Side-chain substitutions in an antibody Fv designed against a ROS/MUCR transcriptional regulator

The starting design is an antibody Fv directed at a ROS/MUCR transcriptional regulator from Paracoccaceae.

Target: MTKQDLIEAIEQFSRRSGIAPATVTGRAVANSRLYQRMKAGGSCTMDVAARVMAFIAANSPPATSANNTEHPHENAS

Starting design: VH: EVQLVQSGAEVKKPGESLKISCKGSGYTLTVQFIGWVRQMPGKGLEWMGIILVSESFTRYSPSFQGQVTISADKSISTAYLQWSSLKASDTAMYYCARLGFSGTSFSFEIWGQGTMVTVSS VL: DIQMTQSPSTLSASVGDRVTITCRASQSISSYLAWYQQRPGKAPKLLIYKASNLQSGVPSRFSGSGSGTEFTLTISSLQPDDFATYYCQHTYFLGLLFTFGQGTKVEIK

A model of the two together, with the target as the first chain:
């Protein structure tokens, strides 16, 4: 997993949940500055990255949407 | 190097319980997602669920919710798949796999060798 | 739920042939798709992740393409070791859905 993979995961989760990226990393690893630092060229450890991904997984709603238009943003990737 | 080693083949009768294991090596210092996959004889692959080993977070495929229990023991880097009461239709090969990441795309990157479970009356 | 449908179910080909396998998703899945190879009696092996990225150690004759609802796996020049069954899989983590296609068996003539 790369830094860019983690940044993308945080951003996509933030858009779906409405939770700001700083709040995501603040709750996941007690570091509300992590997202902005990574955007500015900083890095994080594999352990930190895994903990952020664990937080995202635990707080992702099940894919039960009946509205197929929810996925058009993902097609642009 | 990460490896997944599964417990040995099982021959069981309907109604018996069973717990099979998937032990990882080479990744004990990081949080890992392990997925379980069923393959019935002559059939395709079916994902059963995933577990985040260190956090006890589990997510089941809708087809398997309530049918099996996925669990883990972080201290020995081991994930488990268990049945409280086996059925003949549980006869299958069971694989575990470690999930790899690419952004929000998760793929089953490293696979165990499989555990054959045979349930016959 | 998202259904993954592969075609063909079985194909026969000779060594050196170009082989194309199709996977269709019942809804758009962007590029959240992986391809696996399973040789007889063996565990599956990841070939392609995120629709078009070749997994480390996989020969360059394998390639993936597509996005949205239609995806292809191509073997540019079939080799004897490519006799296997191939599976596509939906891989969107935030949806927590990891559905496999039903498989495509490639038989060497």
């Amino acid at each position: 997993m790369t830094k860019q993979d983690l940044i993308e995961a945080i951003e996509q989760f933030s858009r779906r949940s409405g939770i700001a990226p700083a709040t995501v990393t603040g709750r996941a690893v007690a570091n509300s500055r992590l997202y902005q630092r990574m955007k500015a060229g900083g890095s994080c450890t594999m352990d930190v990255a895994a903990r952020v991904m664990a937080f995202i997984a635990a707080n992702s709603p099940p894919a039960t949407s009946a509205n197929n238009t929810e996925h058009p943003h993902e097609n642009a990737s | 190097e990460v490896q997944l080693v599964q417990s040995g083949a099982e021959v069981k009768k309907p109604g018996e319980s069973l717990k099979i294991s998937c032990k990882g090596s080479g990744y004990t210092l990081t949080v890992q997602f392990i997925g379980w996959v069923r393959q019935m004889p002559g059939k395709g692959l079916e994902w059963m669920g995933i577990i985040l080993v260190s956090e006890s977070f589990t997510r089941y495929s809708p087809s398997f919710q309530g049918q099996v229990t996925i669990s883990a023991d972080k201290s020995i880097s081991t994930a488990y798949l268990q049945w409280s009461s086996l059925k003949a239709s549980d006869t299958a090969m069971y694989y575990c796999a470690r999930l790899g990441f690419s952004g929000t795309s998760f793929s089953f990157e490293i696979w165990g060798q499989g555990t054959m479970v045979t349930v016959s009356s | 739920d998202i259904q993954m449908t592969q075609s063909p179910s079985t194909l026969s080909a000779s060594v050196g042939d170009r082989v194309t396998i199709t996977c269709r998703a019942s809804q758009s899945i962007s590029s959240y798709l992986a391809w696996y190879q399973q040789r007889p009696g063996k565990a599956p092996k990841l070939l392609i992740y995120k629709a078009s990225n070749l997994q480390s150690g996989v020969p360059s004759r394998f390639s993936g393409s597509g996005s949205g609802t239609e995806f292809t796996l191509t073997i540019s020049s079939l080799q004897p070791d490519d006799f296997a069954t191939y599976y596509c899989q939906h891989t969107y983590f935030l949806g927590l859905l990891f559905t496999f296609g039903q498989g495509t068996k490639v038989e060497i003539k």

Numbering is sequential along each chain. All structures and binding changes here are model predictions, not observations.

The Fv lies across a largely helical surface. Heavy-chain CDR-H1 and CDR-H2 cover the target's A50, A54, A57 and A58, while CDR-H3 reaches M1, D5, A9, Q12 and M53. Light-chain CDR-L3 meets the target's Q12, F13, R16, M53 and A57. Each candidate is compared with the template, the best design so far.

1. Light-chain S to A at position 28 changes a residue with no stable contact, and L to Y at 94 replaces a leucine lying against target Q12, F13 and R16. Predicted binding is essentially unchanged, and the template stays. Y94 reaches target P61, but the pose shifts and heavy-chain T104 loses target A9 and Q12, so gains and losses may cancel.

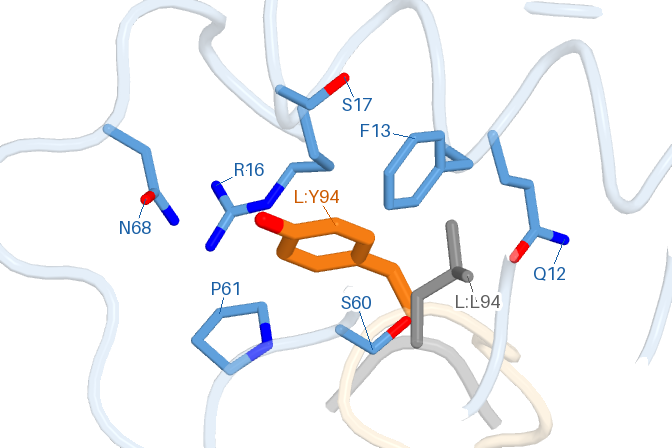
Light-chain L to Y at 94 near target Q12, F13, R16 and P61, with the old side chain gray, the new one orange and target residues blue. Each close-up shows one of several predicted models, with close polar atoms joined by dashes; the text follows the consensus of the predictions, so the two can differ.

2. Heavy-chain F to L at position 33 and F to V at 57 replace rings that respectively graze target M53 and A57 and rest on A57 and A58. The candidate is expected to be a much weaker binder. No reliable pose emerges, so contacts cannot explain the result.

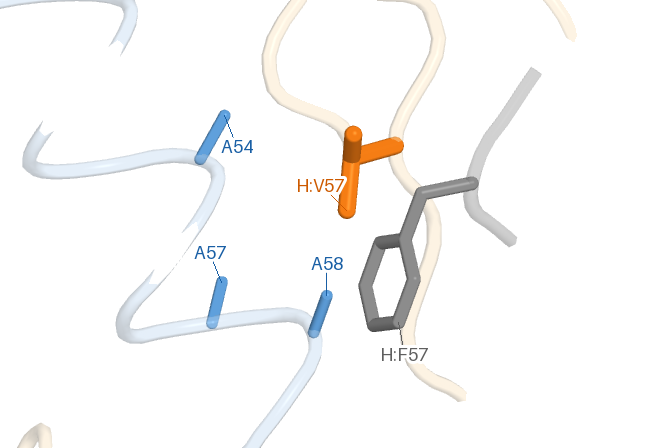
Heavy-chain F to V at 57, beside target A54, A57 and A58.

3. Heavy-chain L to M at position 52 and F to W at 57 alter the CDR-H2 residues covering target A54, A57 and A58. This pair is predicted to weaken binding. M52 adds target A50, but W57 loses A58, suggesting that the larger ring fits these alanines less well.

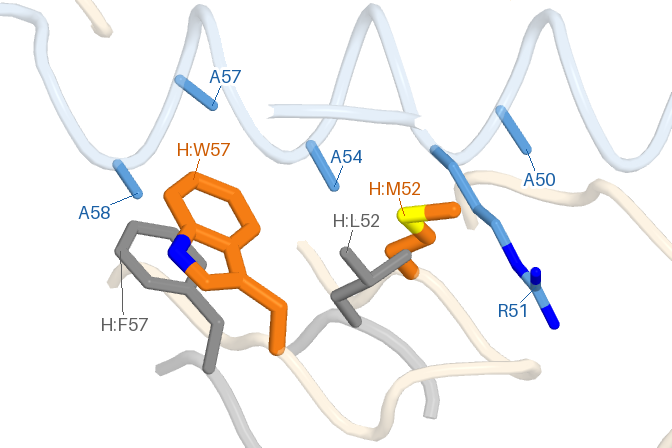
Heavy-chain L to M at 52 and F to W at 57, with target A50, A54, A57 and A58.

4. Heavy-chain G to S at position 103 changes a residue whose backbone hydrogen-bonds to target D5. Light-chain L to F at 96 enlarges one that only brushes target A57 and S60. Predicted binding is reduced. Without a dependable pose, the cause remains open.

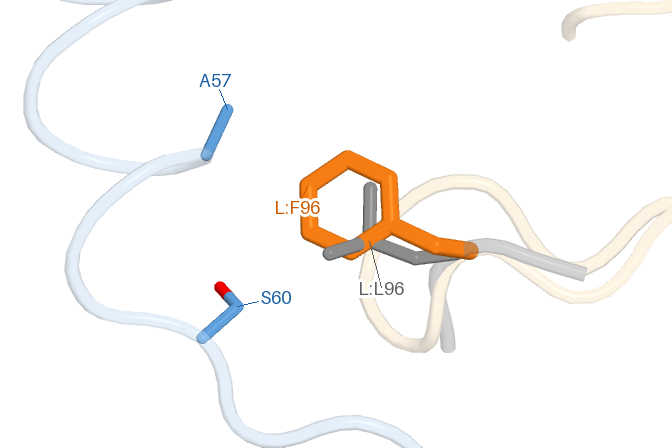
Light-chain L to F at 96, near target A57 and S60.

5. Heavy-chain V to Y at position 31 replaces a contact with target A50, and T to V at 104 replaces a threonine that touches A9 and hydrogen-bonds to Q12. The candidate is predicted to bind far more tightly and becomes the template. In a shifted pose, Y31 spans target M46, D47 and A50, while V104 keeps A9 and Q12 without the hydrogen bond. The ring's broader coverage plausibly helps, although neither substitution is tested alone.

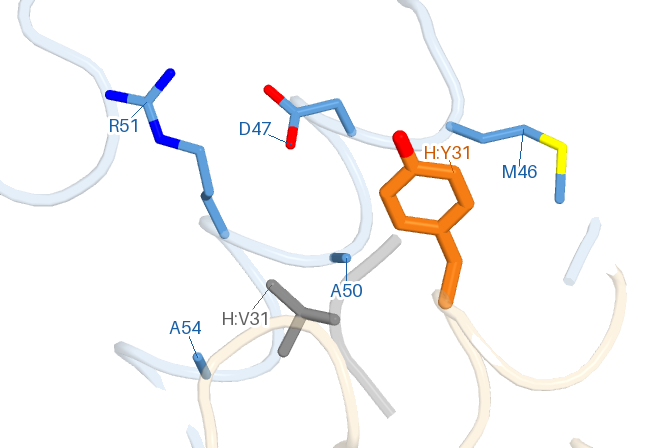
Heavy-chain V to Y at 31, with target M46, D47 and A50.

6. Heavy-chain Y to K at position 31 removes the ring on target M46, D47 and A50, and V to L at 104 lengthens the side chain on A9 and Q12. Together they are predicted to be strongly deleterious. K31 forms a salt bridge with target D47 but leaves A50, and heavy-chain G103 loses its bond to D5 as the pose moves. Charge pairing apparently cannot make up for these losses.

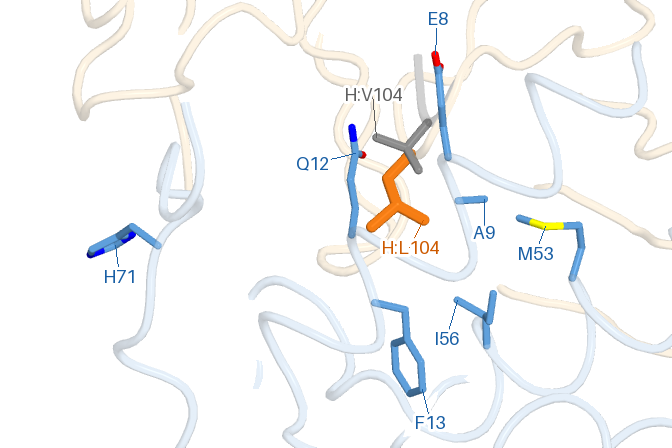
Heavy-chain V to L at 104, near target A9, Q12 and F13.

7. Heavy-chain F to L at position 33 and S to T at 102 change residues that touch target M53 and skim D5, respectively. Light-chain L to G at 94 removes the side chain against target Q12, F13 and R16. Predicted binding is greatly reduced, with no credible pose. Lost hydrophobic bulk is a possible cause, and candidate 2 shares the substitution at 33.

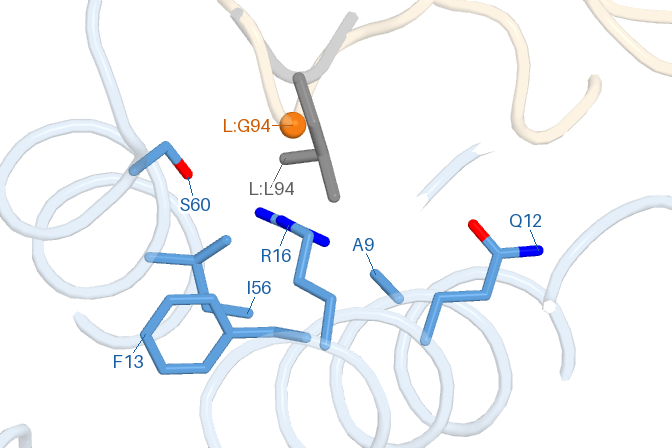
Light-chain L to G at 94, with target Q12, F13 and R16.

8. The heavy chain takes Y to F at position 31, L to I at 52 and F to V at 57, where the old residues cover the target from M46 to A58. A much weaker binder is expected. F31 trades target M46 and D47 for R51, I52 slides toward A57 and A58, and V57 retains only A58. The bond from heavy-chain G103 to target D5 also disappears, suggesting a less favorable seating of the whole chain.

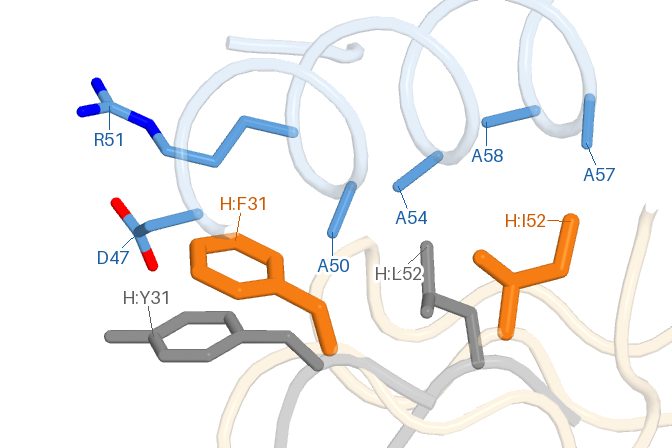
Heavy-chain Y to F at 31 and L to I at 52 near target D47, A50, R51 and A54, with the old binder overlaid on the new pose.

9. Heavy-chain G to K at position 103 adds a side chain where the backbone bonds to target D5, and light-chain L to S at 96 changes a residue lacking steady contact. Predicted binding is improved, and this becomes the template. K103 keeps the backbone bond without forming a salt bridge. In the shifted pose, heavy-chain V104 also bonds to target D5, and heavy-chain F101 and light-chain F93 reach A9, so repositioning may explain the gain.

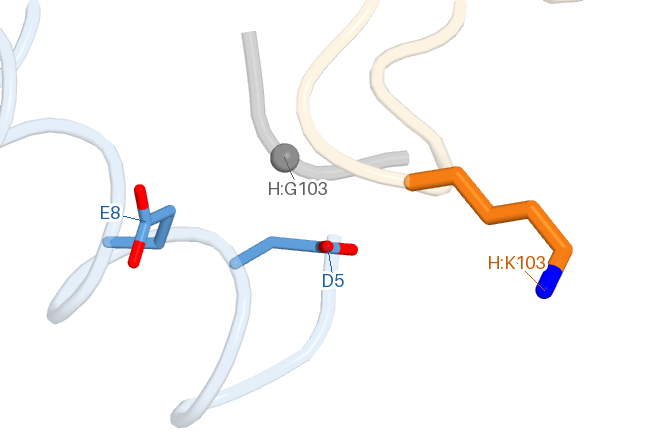
Heavy-chain G to K at 103, beside target D5 and E8.

10. Light-chain G to L at position 95 and L to F at 97 enlarge residues that respectively share a backbone hydrogen bond with target A63 and touch P62. The pair is predicted to be neutral, leaving the template in place. L95 now leans on A63 and F97 stays on P62, so extra bulk seems to offer little here.

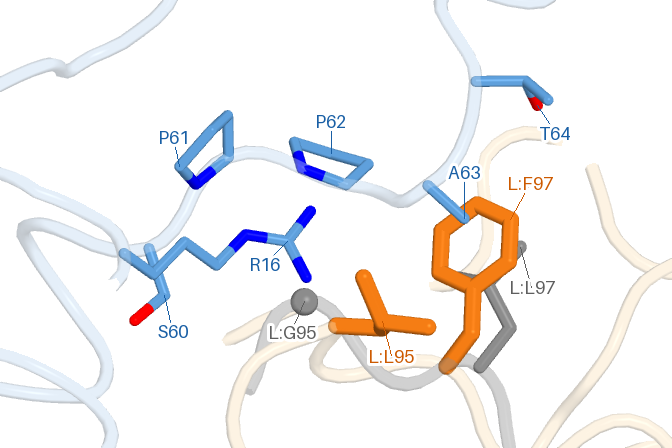
Light-chain G to L at 95 and L to F at 97, with target P62 and A63.

11. Heavy-chain F to V at position 57 shrinks the residue on target A57 and A58, and K to G at 103 restores glycine at the D5 contact. Light-chain L to E at 97 replaces the leucine on target P62. The candidate is expected to be a stronger binder and becomes the template. The pose shifts, V57 covers target A54 and A58, heavy-chain F33 settles onto M53 and A57, and E97 makes no lasting contact. Closer packing on this helix may help, but V57 also appears in candidates 2 and 8, so any benefit seems to depend on context.

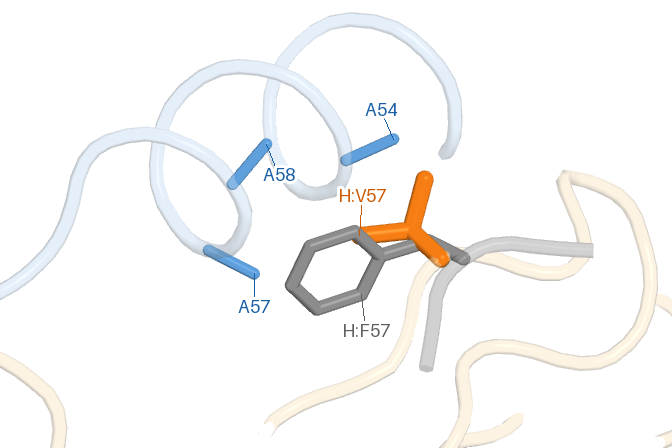
Heavy-chain F to V at 57, against target A54, A57 and A58.

12. Heavy-chain L to H at position 52 and V to L at 57 alter the cover over target A50, A54 and A58. Much weaker binding is predicted. H52 loses A50, L57 exchanges A54 for A57, heavy-chain Y31 leaves M46, and light-chain Y92 loses its hydrogen bond to target Q12. Polar histidine may suit the alanine surface poorly.

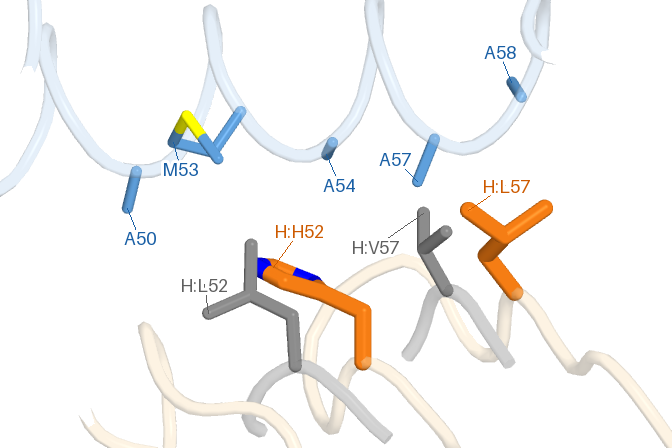
Heavy-chain L to H at 52 and V to L at 57, with target A50, A54, A57 and A58.

13. Heavy-chain F to W at position 101 enlarges the ring on target M1. Light-chain Y to W at 92 and F to L at 93 replace residues contacting target Q12 and R16, and M53 and A57, respectively. These are predicted to weaken binding sharply. Both tryptophans reach more of the target, but L93 loses M53 and heavy-chain V104 loses Q12. Central packing may matter more than added reach.

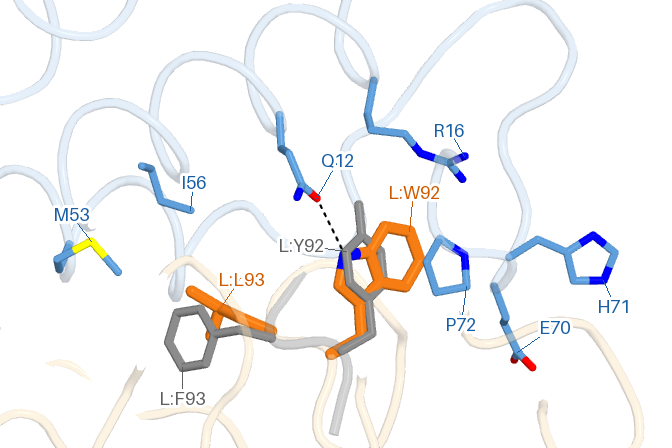
Light-chain Y to W at 92 and F to L at 93, near target Q12, R16, M53 and H71.

14. Light-chain L to Q at position 94 and G to E at 95 put polar side chains where the old residues touch target Q12 and F13 and graze P61. The candidate is predicted to bind far more weakly. Q94 hydrogen-bonds to the target backbone at A9 and F13, and E95 meets H71, but light-chain Y92 loses Q12 and R16. The new bonds probably do not repay that loss and the burial of a polar group.

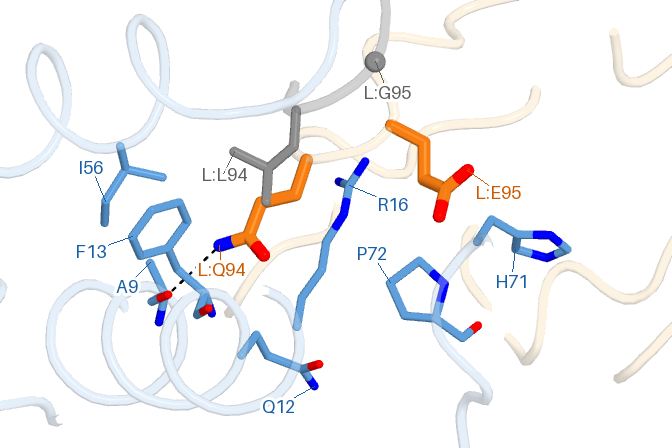
Light-chain L to Q at 94 and G to E at 95, with target A9, Q12, F13 and H71.

15. Heavy-chain E to D at position 109 shortens a residue with no stable contact. Light-chain Y to F at 92 removes the hydroxyl from a tyrosine that hydrogen-bonds to target Q12 and rests on R16. Predicted binding is markedly reduced. F92 keeps only R16, and heavy-chain V57 and R59 lose contacts around target A57 to S60. The missing hydrogen bond is a likely cause, though an indirect effect of D109 is possible.

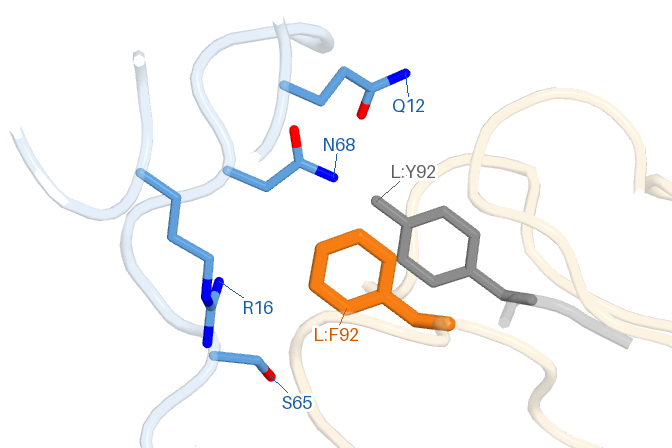
Light-chain Y to F at 92, beside target Q12 and R16.

Candidate 11 is the best design overall, predicted to bind far more tightly than the start, with a confidently modelled interface. It carries forward heavy-chain Y31, V57 and V104 and light-chain S96 and E97.

Final design: VH: EVQLVQSGAEVKKPGESLKISCKGSGYTLTYQFIGWVRQMPGKGLEWMGIILVSESVTRYSPSFQGQVTISADKSISTAYLQWSSLKASDTAMYYCARLGFSGVSFSFEIWGQGTMVTVSS VL: DIQMTQSPSTLSASVGDRVTITCRASQSISSYLAWYQQRPGKAPKLLIYKASNLQSGVPSRFSGSGSGTEFTLTISSLQPDDFATYYCQHTYFLGSEFTFGQGTKVEIK

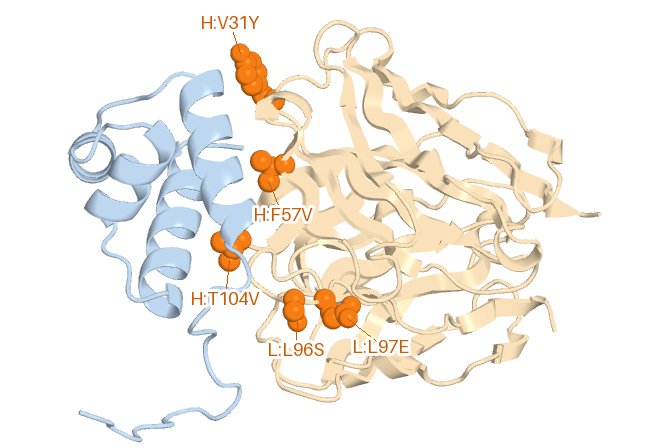
The final complex, with the target pale blue, the binder pale orange and side chains that differ from the start as orange spheres.

The predictions favor close, mostly nonpolar coverage of the target helix running from M46 to A58. That means tyrosine at heavy-chain 31, phenylalanine at heavy-chain 33 and light-chain 93, leucine at heavy-chain 52 and, in this setting, valine at heavy-chain 57. On the target's D5 to R16 helix, they favor a backbone bond from heavy-chain 103 to D5, valine at heavy-chain 104, tyrosine at light-chain 92 bonding to Q12, and leucine or tyrosine at light-chain 94 against F13. Light-chain 97 appears tolerant. The predictions disfavor shrinking the rings over target M53, placing lysine, histidine or glutamine at heavy-chain 31, heavy-chain 52 or light-chain 94, respectively, and trading central packing for peripheral contacts. Because every candidate combines substitutions, each preference remains an inference.